A histidine on one of the target's helices meets both kinds of binder chemistry at once: nonpolar side chains rest against it while an aspartate forms a hydrogen bond with it. The target is a DUF3347 domain-containing protein from Spirochaetia, and its partner is a helical minibinder of 77 residues. All structures and outcomes here are computed, and none has been tested by experiment.

Target sequence: MKTNRMNLSLLTISLSALLALTYCGDKSEEQPPEESNTNPVVTLDGTPAQNMITVMEMGVNALKNNSENPAAAAGELNSIMASYNITDIRDQARAAKEAGQGATDEEKNRFKALMEEYKTLATDVGGKDPAAFNAAHSEWSRLWSIN

Starting binder: SVLERIAALLRAIDEFARNNRLSPEDAFELLVIKDSLQVFRGYIYILIVADTPDNKRMLRGFIELFRRFKEKIRRKQ

Backbone model:
């Protein structure tokens, strides 16, 4: 199995889905040297708000393009989450907002529209095969949420 | 505030899920409502700062979605 997709997606999901308050702070295992196993994170050139829009658009398109294949939609969501550090982009956007350099009204409206479209598509795609779609959907939603 | 009401709605959704046996399809529908509401909360924290009329309208939409979901489950019982 290709290591860049499976390993990074599983690591990302497990860090946040179940025991975030415990797992993040307590690694009892020696860190093996995993040279090329670290997936490269793609760096986007926009403002933090523009980068949020770009990645959310990718998620919406993953569901649109695979509307009849929930497993493929889940796989594409996992690939996006492996390629882009959503948490970092999100935190940068919040920092920019708090510094008075937040999203424009157009960007806010665009992201809102994408959230609504994702909700509709996820309901449809996941309803066809919840077992195939649920894990990727839950991790995607967690990454966009703030606790 | 909208944020406080979102938190209350999230708790109500969790309570409903604990108190009802849902088919896999219905459990997933409720999960999407919950997860979308959490993403909306994130959107407010990250991009929006105020209780705007638009944010209140979106929250009312989530309240109505949950109400309709509960009614659907009640009819199945």
């Amino acid at each position: 199995m290709k290591t860049n997709r499976m390993n990074l997606s599983l690591l990302t999901i497990s860090l946040s889905a179940l025991l975030a308050l415990t797992y993040c702070g307590d690694k009892s295992e020696e860190q093996p040297p995993e040279e090329s196993n670290t997936n490269p994170v793609v760096t986007l050139d926009g403002t933090p708000a523009q980068n949020m829009i770009t990645v959310m658009e990718m998620g919406v398109n993953a569901l649109k393009n695979n509307s009849e294949n929930p497993a493929a939609a889940a796989g594409e969501l996992n690939s996006i989450m492996a390629s882009y550090n959503i948490t970092d982009i999100r935190d940068q956007a919040r920092a920019a907002k708090e510094a008075g350099q937040g999203a424009t009204d157009e960007e806010k409206n665009r992201f809102k529209a994408l959230m609504e479209e994702y909700k509709t598509l996820a309901t449809d795609v996941g309803g066809k095969d919840p077992a195939a779609f649920n894990a990727a959907h839950s991790e995607w939603s967690r990454l966009w949420s703030i606790n | 505030s909208v944020l406080e009401r979102i938190a209350a709605l999230l708790r109500a959704i969790d309570e409903f899920a604990r108190n009802n046996r849902l088919s896999p399809e219905d459990a997933f529908e409720l999960l999407v409502i919950k997860d979308s509401l959490q993403v909306f909360r994130g959107y407010i924290y990250i991009l929006i700062v105020a209780d705007t009329p638009d944010n209140k309208r979106m929250l009312r939409g989530f309240i109505e979605l949950f109400r309709r979901f509960k009614e659907k489950i009640r009819r199945k019982q």

The binder's second helix lies across a mostly helical site, running from target P130 past that histidine, H137, to target M52 and F111. The following loop and third helix face the target lysines K97, K108, K112 and K119. Each trial mutates the baseline, meaning the best binder so far, and is compared with it.

Trial 1 makes M58->V in the third helix, where the methionine lies against target K112 and E116. The variant ranks worse and has no reliable modelled pose. A short, branched valine may fail to reach the target, and it is also less comfortable in a helix.

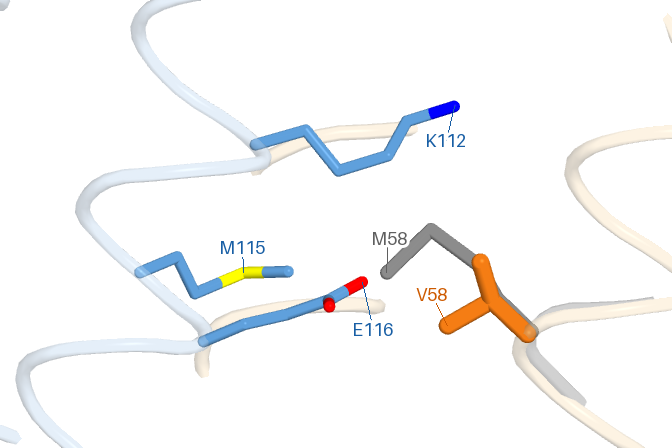
M58->V, with the old side chain in gray, the new one in orange, and target K112, M115 and E116 in blue. The close-ups each come from a single predicted structure, whose polar contacts are dashed; the text counts only contacts that most of the models share.

Trial 2, F28->V, changes a ring early in the second helix that rests on target G126, P130, F133, N134 and H137. It is predicted to weaken binding greatly, leaving the pose uncertain. Valine probably covers too little of this broad patch.

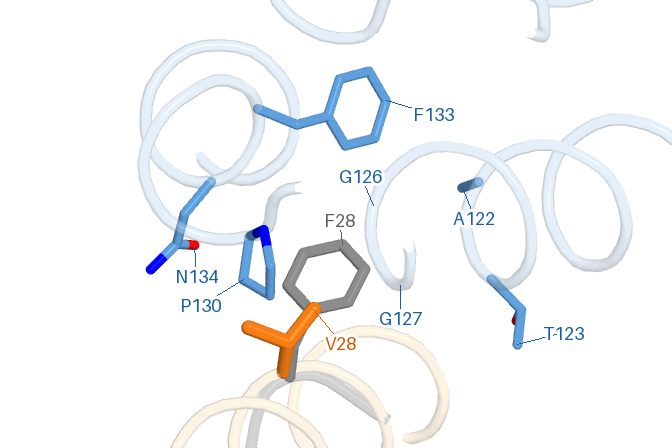
F28->V laid onto the baseline pose, near target G126, P130, F133 and N134.

Trial 3 is Q38->Y, midway along the second helix, where the glutamine only grazes target S145. The variant ranks far worse and cannot be placed with confidence. So slight an original contact does not explain the loss.

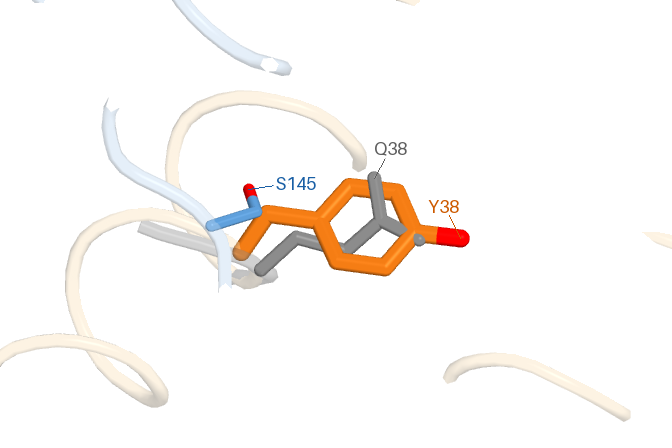
Q38->Y laid onto the baseline pose, beside target S145.

Trial 4 makes Y43->R. This second-helix tyrosine lies against target K108, F111, K112 and M115 and hydrogen-bonds to the K108 backbone. The variant underperforms badly in silico, with no dependable pose. Arginine likely suffers both from losing nonpolar packing and from bringing positive charge between lysines.

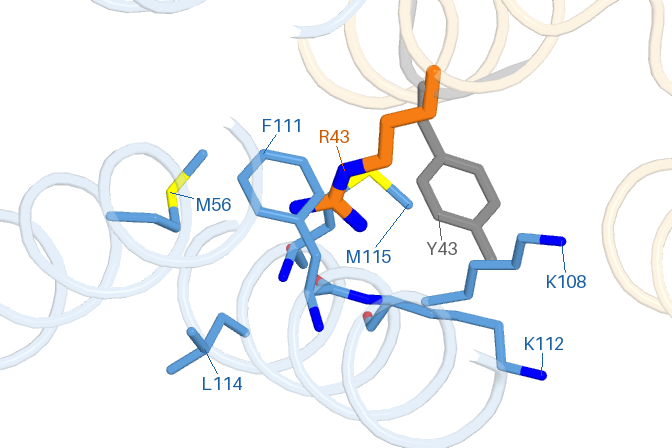
Y43->R laid onto the baseline pose, among target K108, F111, K112 and M115.

Trial 5, Y43->F, removes just the hydroxyl that bonds to the target's K108 backbone. It ranks about the same, so tyrosine stays. The ring keeps its packing partners, suggesting that the hydrogen bond is dispensable. Elsewhere, binder N55 gains a hydrogen bond to target K112, binder D54 loses its salt bridge to that lysine, and binder F62 meets target K119.

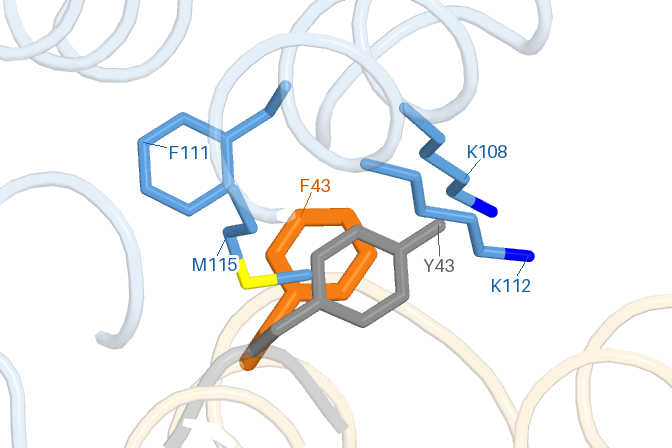
Y43->F among target K108, F111, K112 and M115.

Trial 6 makes I46->M near the end of the second helix, where isoleucine nestles among target M52, R90, A93 and I146. The variant is expected to be a much weaker binder, and its placement is unclear. Since both residues are nonpolar, the compact, branched shape of isoleucine may be what fits.

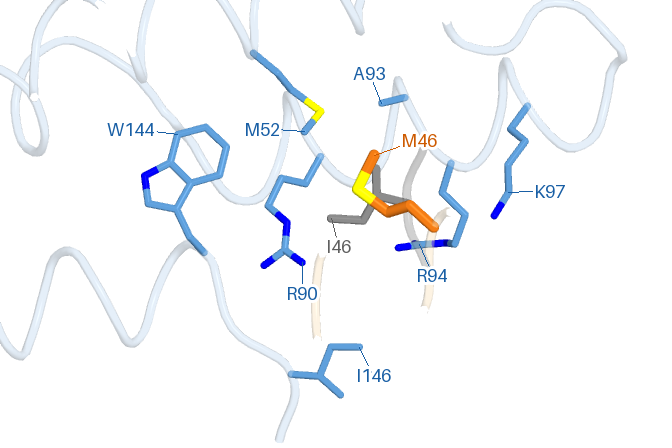
I46->M among target M52, R90, A93 and I146.

Trial 7, D54->Y, replaces a third-helix aspartate that touches target K112 and forms a salt bridge with it. The result is far inferior by the score and lacks a trustworthy pose. Lost negative charge or added bulk could be responsible. The bridge alone seems an insufficient reason, because it vanishes harmlessly in trial 5.

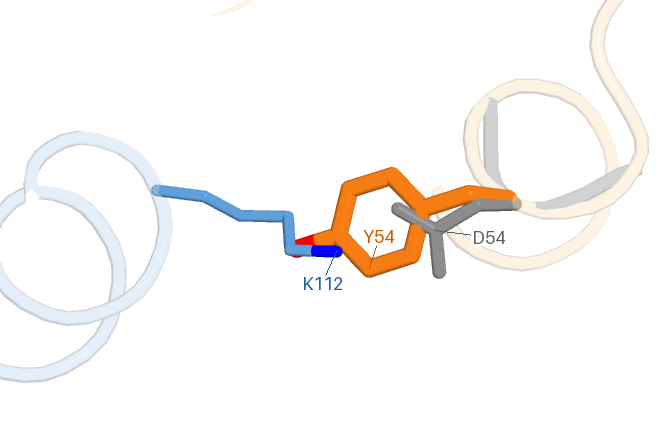
D54->Y laid onto the baseline pose, beside target K112.

Trial 8 is L65->K, farther along the third helix, where leucine leans on target K119. It is predicted to weaken binding sharply, and no clear pose emerges. Repulsion between the facing lysines is a plausible cause.

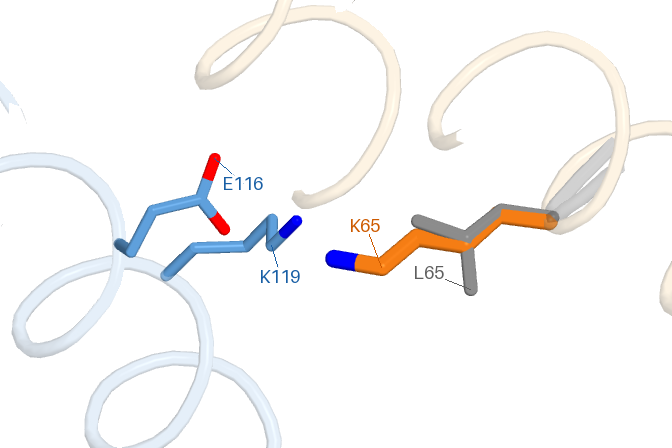
L65->K laid onto the baseline pose, near target E116 and K119.

Trial 9 makes D35->L at the second-helix aspartate that hydrogen-bonds to target H137 and touches S141. The variant ranks far worse, with its position on the target unresolved. A leucine side chain cannot accept a hydrogen bond, so it probably leaves this polar spot unsatisfied.

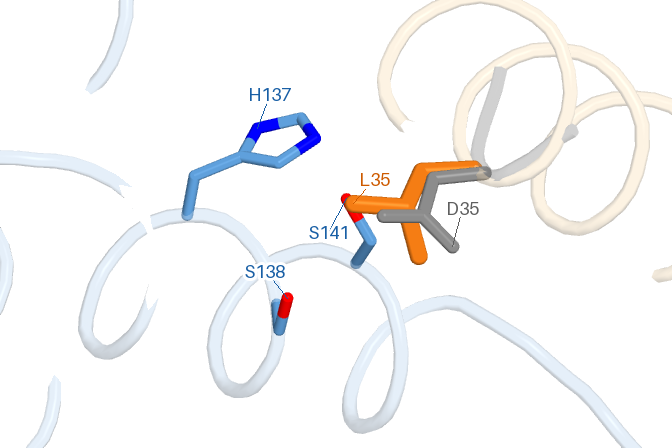
D35->L laid onto the baseline pose, near target H137, S138 and S141.

Trial 10, F28->I, returns to the ring that spans the target patch from G126 to H137. It underperforms by a wide margin in silico and gives no reliable pose. Isoleucine is larger than valine, but presumably still no substitute for a flat aromatic face.

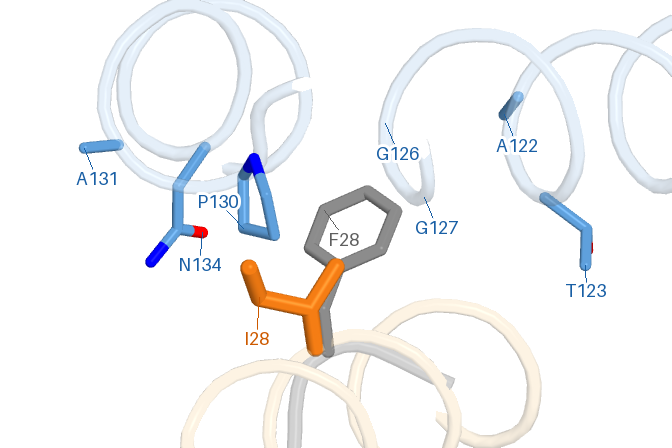
F28->I laid onto the baseline pose, near target G126, P130 and N134.

Trial 11, F28->L, offers the same patch a side chain that branches farther from the backbone. This variant is far inferior by the score, and its pose is uncertain. With valine, isoleucine and leucine all falling short, the patch appears to need the ring's size or shape as well as its hydrophobicity.

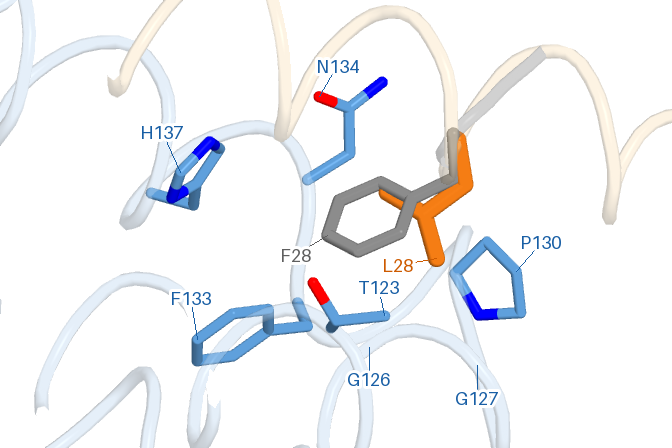
F28->L laid onto the baseline pose, near target P130, F133, N134 and H137.

Trial 12 makes E25->K near the start of the second helix, where glutamate just brushes target G127. The variant ranks better and becomes the baseline. The lysine settles more fully against G127. Its longer chain may supply packing, and its charge may suit the carbonyl-rich end of that target helix.

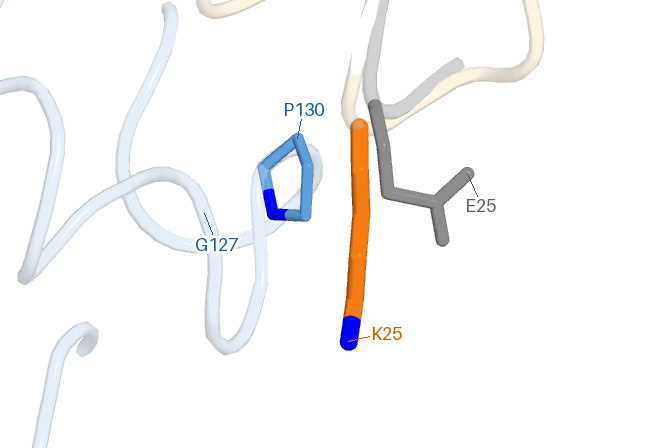
E25->K near target G127 and P130.

Trial 13, L31->K, changes a second-helix leucine in faint contact with target N134 and S138. It is predicted to strengthen binding and is carried forward alongside K25. The new lysine lies along N134 and hydrogen-bonds to S138, so it likely matches these polar neighbours better than leucine does.

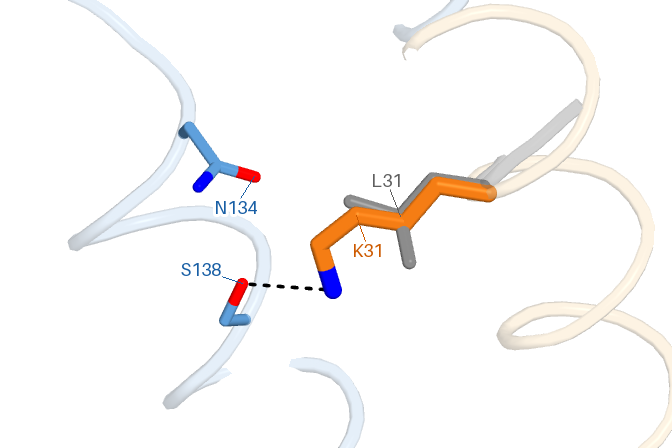
L31->K beside target N134 and S138.

Trial 14 is Y43->T, removing the tyrosine that lies on target K108, F111, K112 and M115 and bonds to the K108 backbone. The ranking hardly moves, and tyrosine stays. Threonine still touches F111 and M115. Binder F40 and I48 gain packing on target M115 and K112 respectively, and binder I44 gains a backbone hydrogen bond to target K97. These adjustments may compensate for the missing ring.

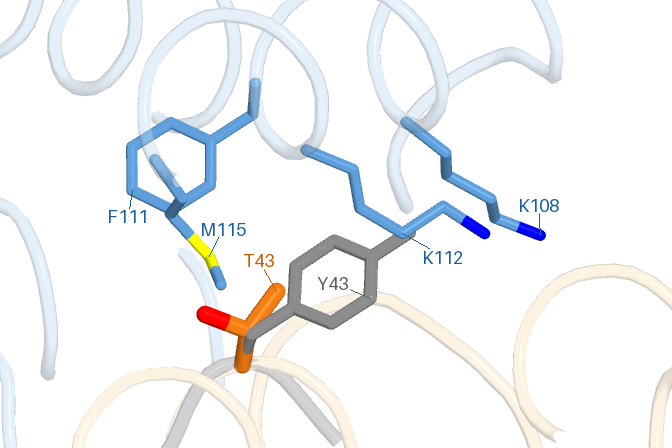
Y43->T among target K108, F111, K112 and M115.

Trial 15 makes R41->K at a second-helix arginine that scarcely reaches target I146. The variant is level by the score and is not kept. Lysine makes the same glancing contact, consistent with a conservative change at the rim.

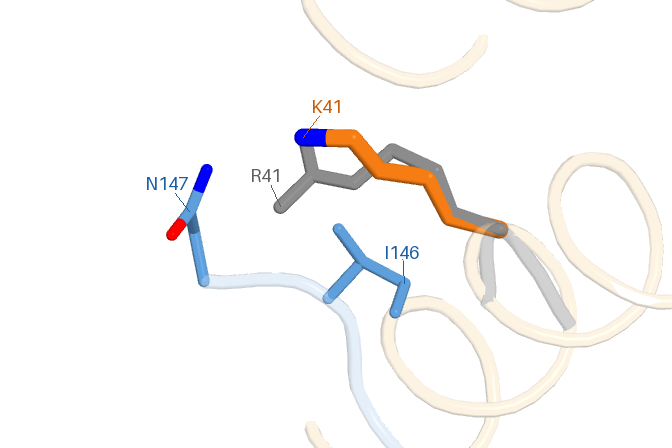
R41->K near target I146 and N147.

Trial 16, I48->D, alters the loop after the second helix, where isoleucine rests on target K108. It strongly outperforms the baseline in silico and is adopted. Aspartate keeps that packing, adds a salt bridge to K108, and makes a backbone hydrogen bond to target K97, as I48 does in the starting design.

Nearby, binder I44 also gains a backbone bond to K97, and binder L47 reaches target A49 and A103. Binder Y43 loses its bond to the K108 backbone, and binder Y45 leaves target I146. The gain probably comes from placing an acid among lysines, perhaps helped by this local reseating.

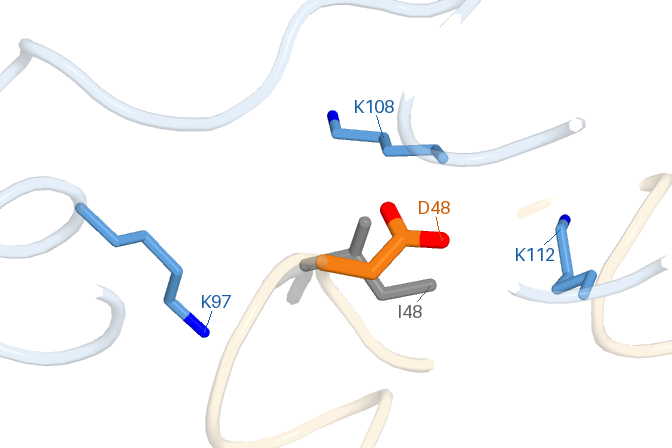
I48->D among target K97, K108 and K112.

Trial 17 makes M58->Y, at a methionine that now touches target K112 and M115. Predicted binding is essentially unchanged, so methionine remains. Tyrosine contacts target M115 and E116, hydrogen-bonding to both the side chain and backbone of E116, while binder Y45 regains target I146. Taken with the valine trial, this suggests that reach matters here more than added hydrogen bonds.

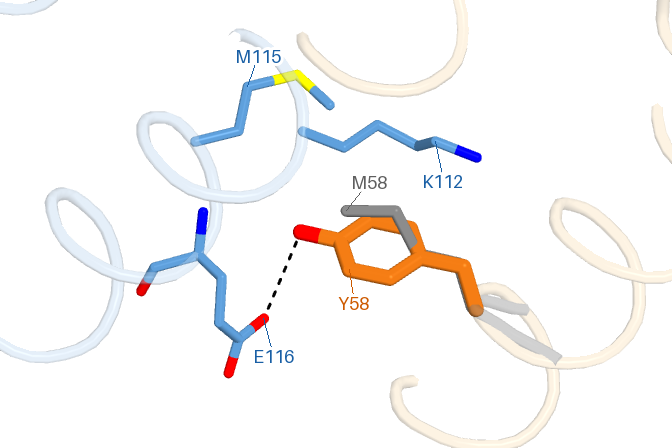
M58->Y near target K112, M115 and E116.

Trial 18, L65->D, replaces the leucine lying against target K119. It ranks on a par with the baseline and is not adopted. Aspartate forms a salt bridge with K119, binder D48 and R57 gain bridges to target K112 and E116 respectively, and binder M58 loses target M115. Charge pairing may simply offset lost packing, a trade that lysine at this position cannot offer.

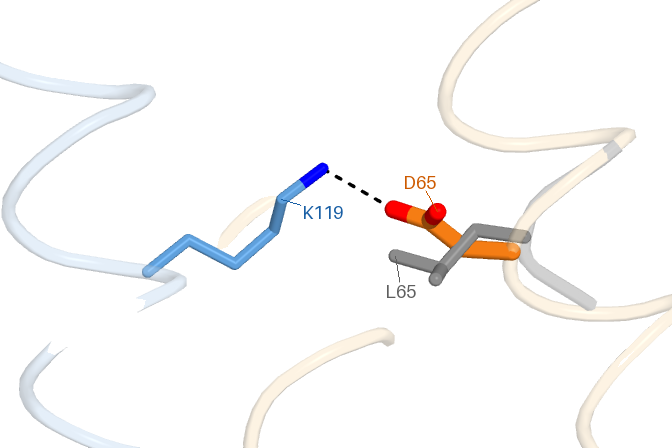
L65->D beside target K119.

Trial 19 makes V39->M in the middle of the second helix, where valine meets target M115, S141 and W144. The variant performs about equally in silico, and valine stays. Methionine keeps those partners and extends to target M56. Binder Y45 regains target I146 while binder M58 loses target M115. There seems to be room for a longer side chain, but little reward for it.

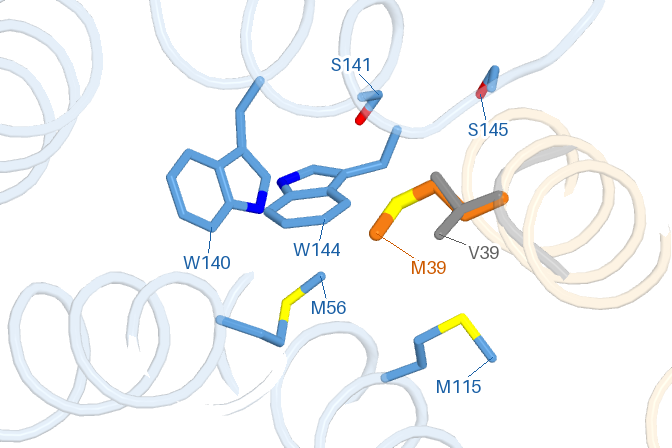
V39->M among target M56, M115, S141 and W144.

The best design overall is the one from trial 16, carrying E25->K/L31->K/I48->D. It ranks far better than the start, and its interface is predicted with confidence.

Final binder: SVLERIAALLRAIDEFARNNRLSPKDAFELKVIKDSLQVFRGYIYILDVADTPDNKRMLRGFIELFRRFKEKIRRKQ

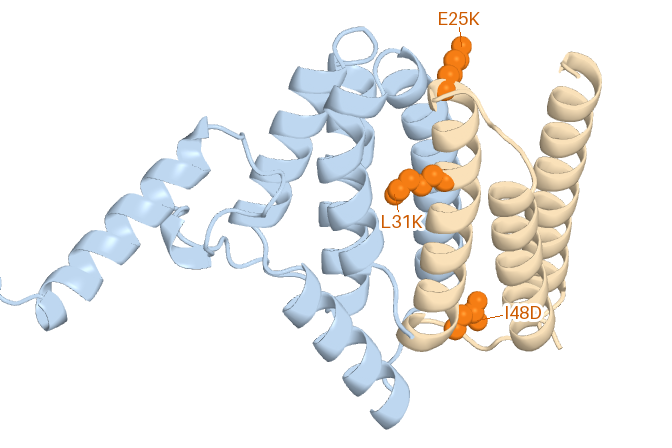
The whole final complex, with the target in pale blue, the binder in pale orange, and the side chains from E25->K/L31->K/I48->D as orange spheres.

Against this target, the predictions favor a binder anchored by its second helix. They call for an aromatic ring at binder position 28 against target P130 and F133, a hydrogen-bond acceptor such as aspartate at 35 facing target H137, and a compact isoleucine at 46 near target M52 and A93. Between these, the binder has more freedom: 39 accepts valine or methionine, and 43 accepts tyrosine, phenylalanine or threonine, each of which keeps contact with target F111 and M115.

Around that core, the predictions favor lysines at binder positions 25 and 31 and, above all, an aspartate at loop position 48 to pair with target K108. On the third helix, they support aspartate at 54, a long side chain at 58, and either leucine or aspartate at 65. They argue against positive charge at 43 or 65, where the binder faces target lysines, and against smaller aliphatic residues at 28, leucine at 35, methionine at 46, valine at 58, and tyrosine at 38 or 54.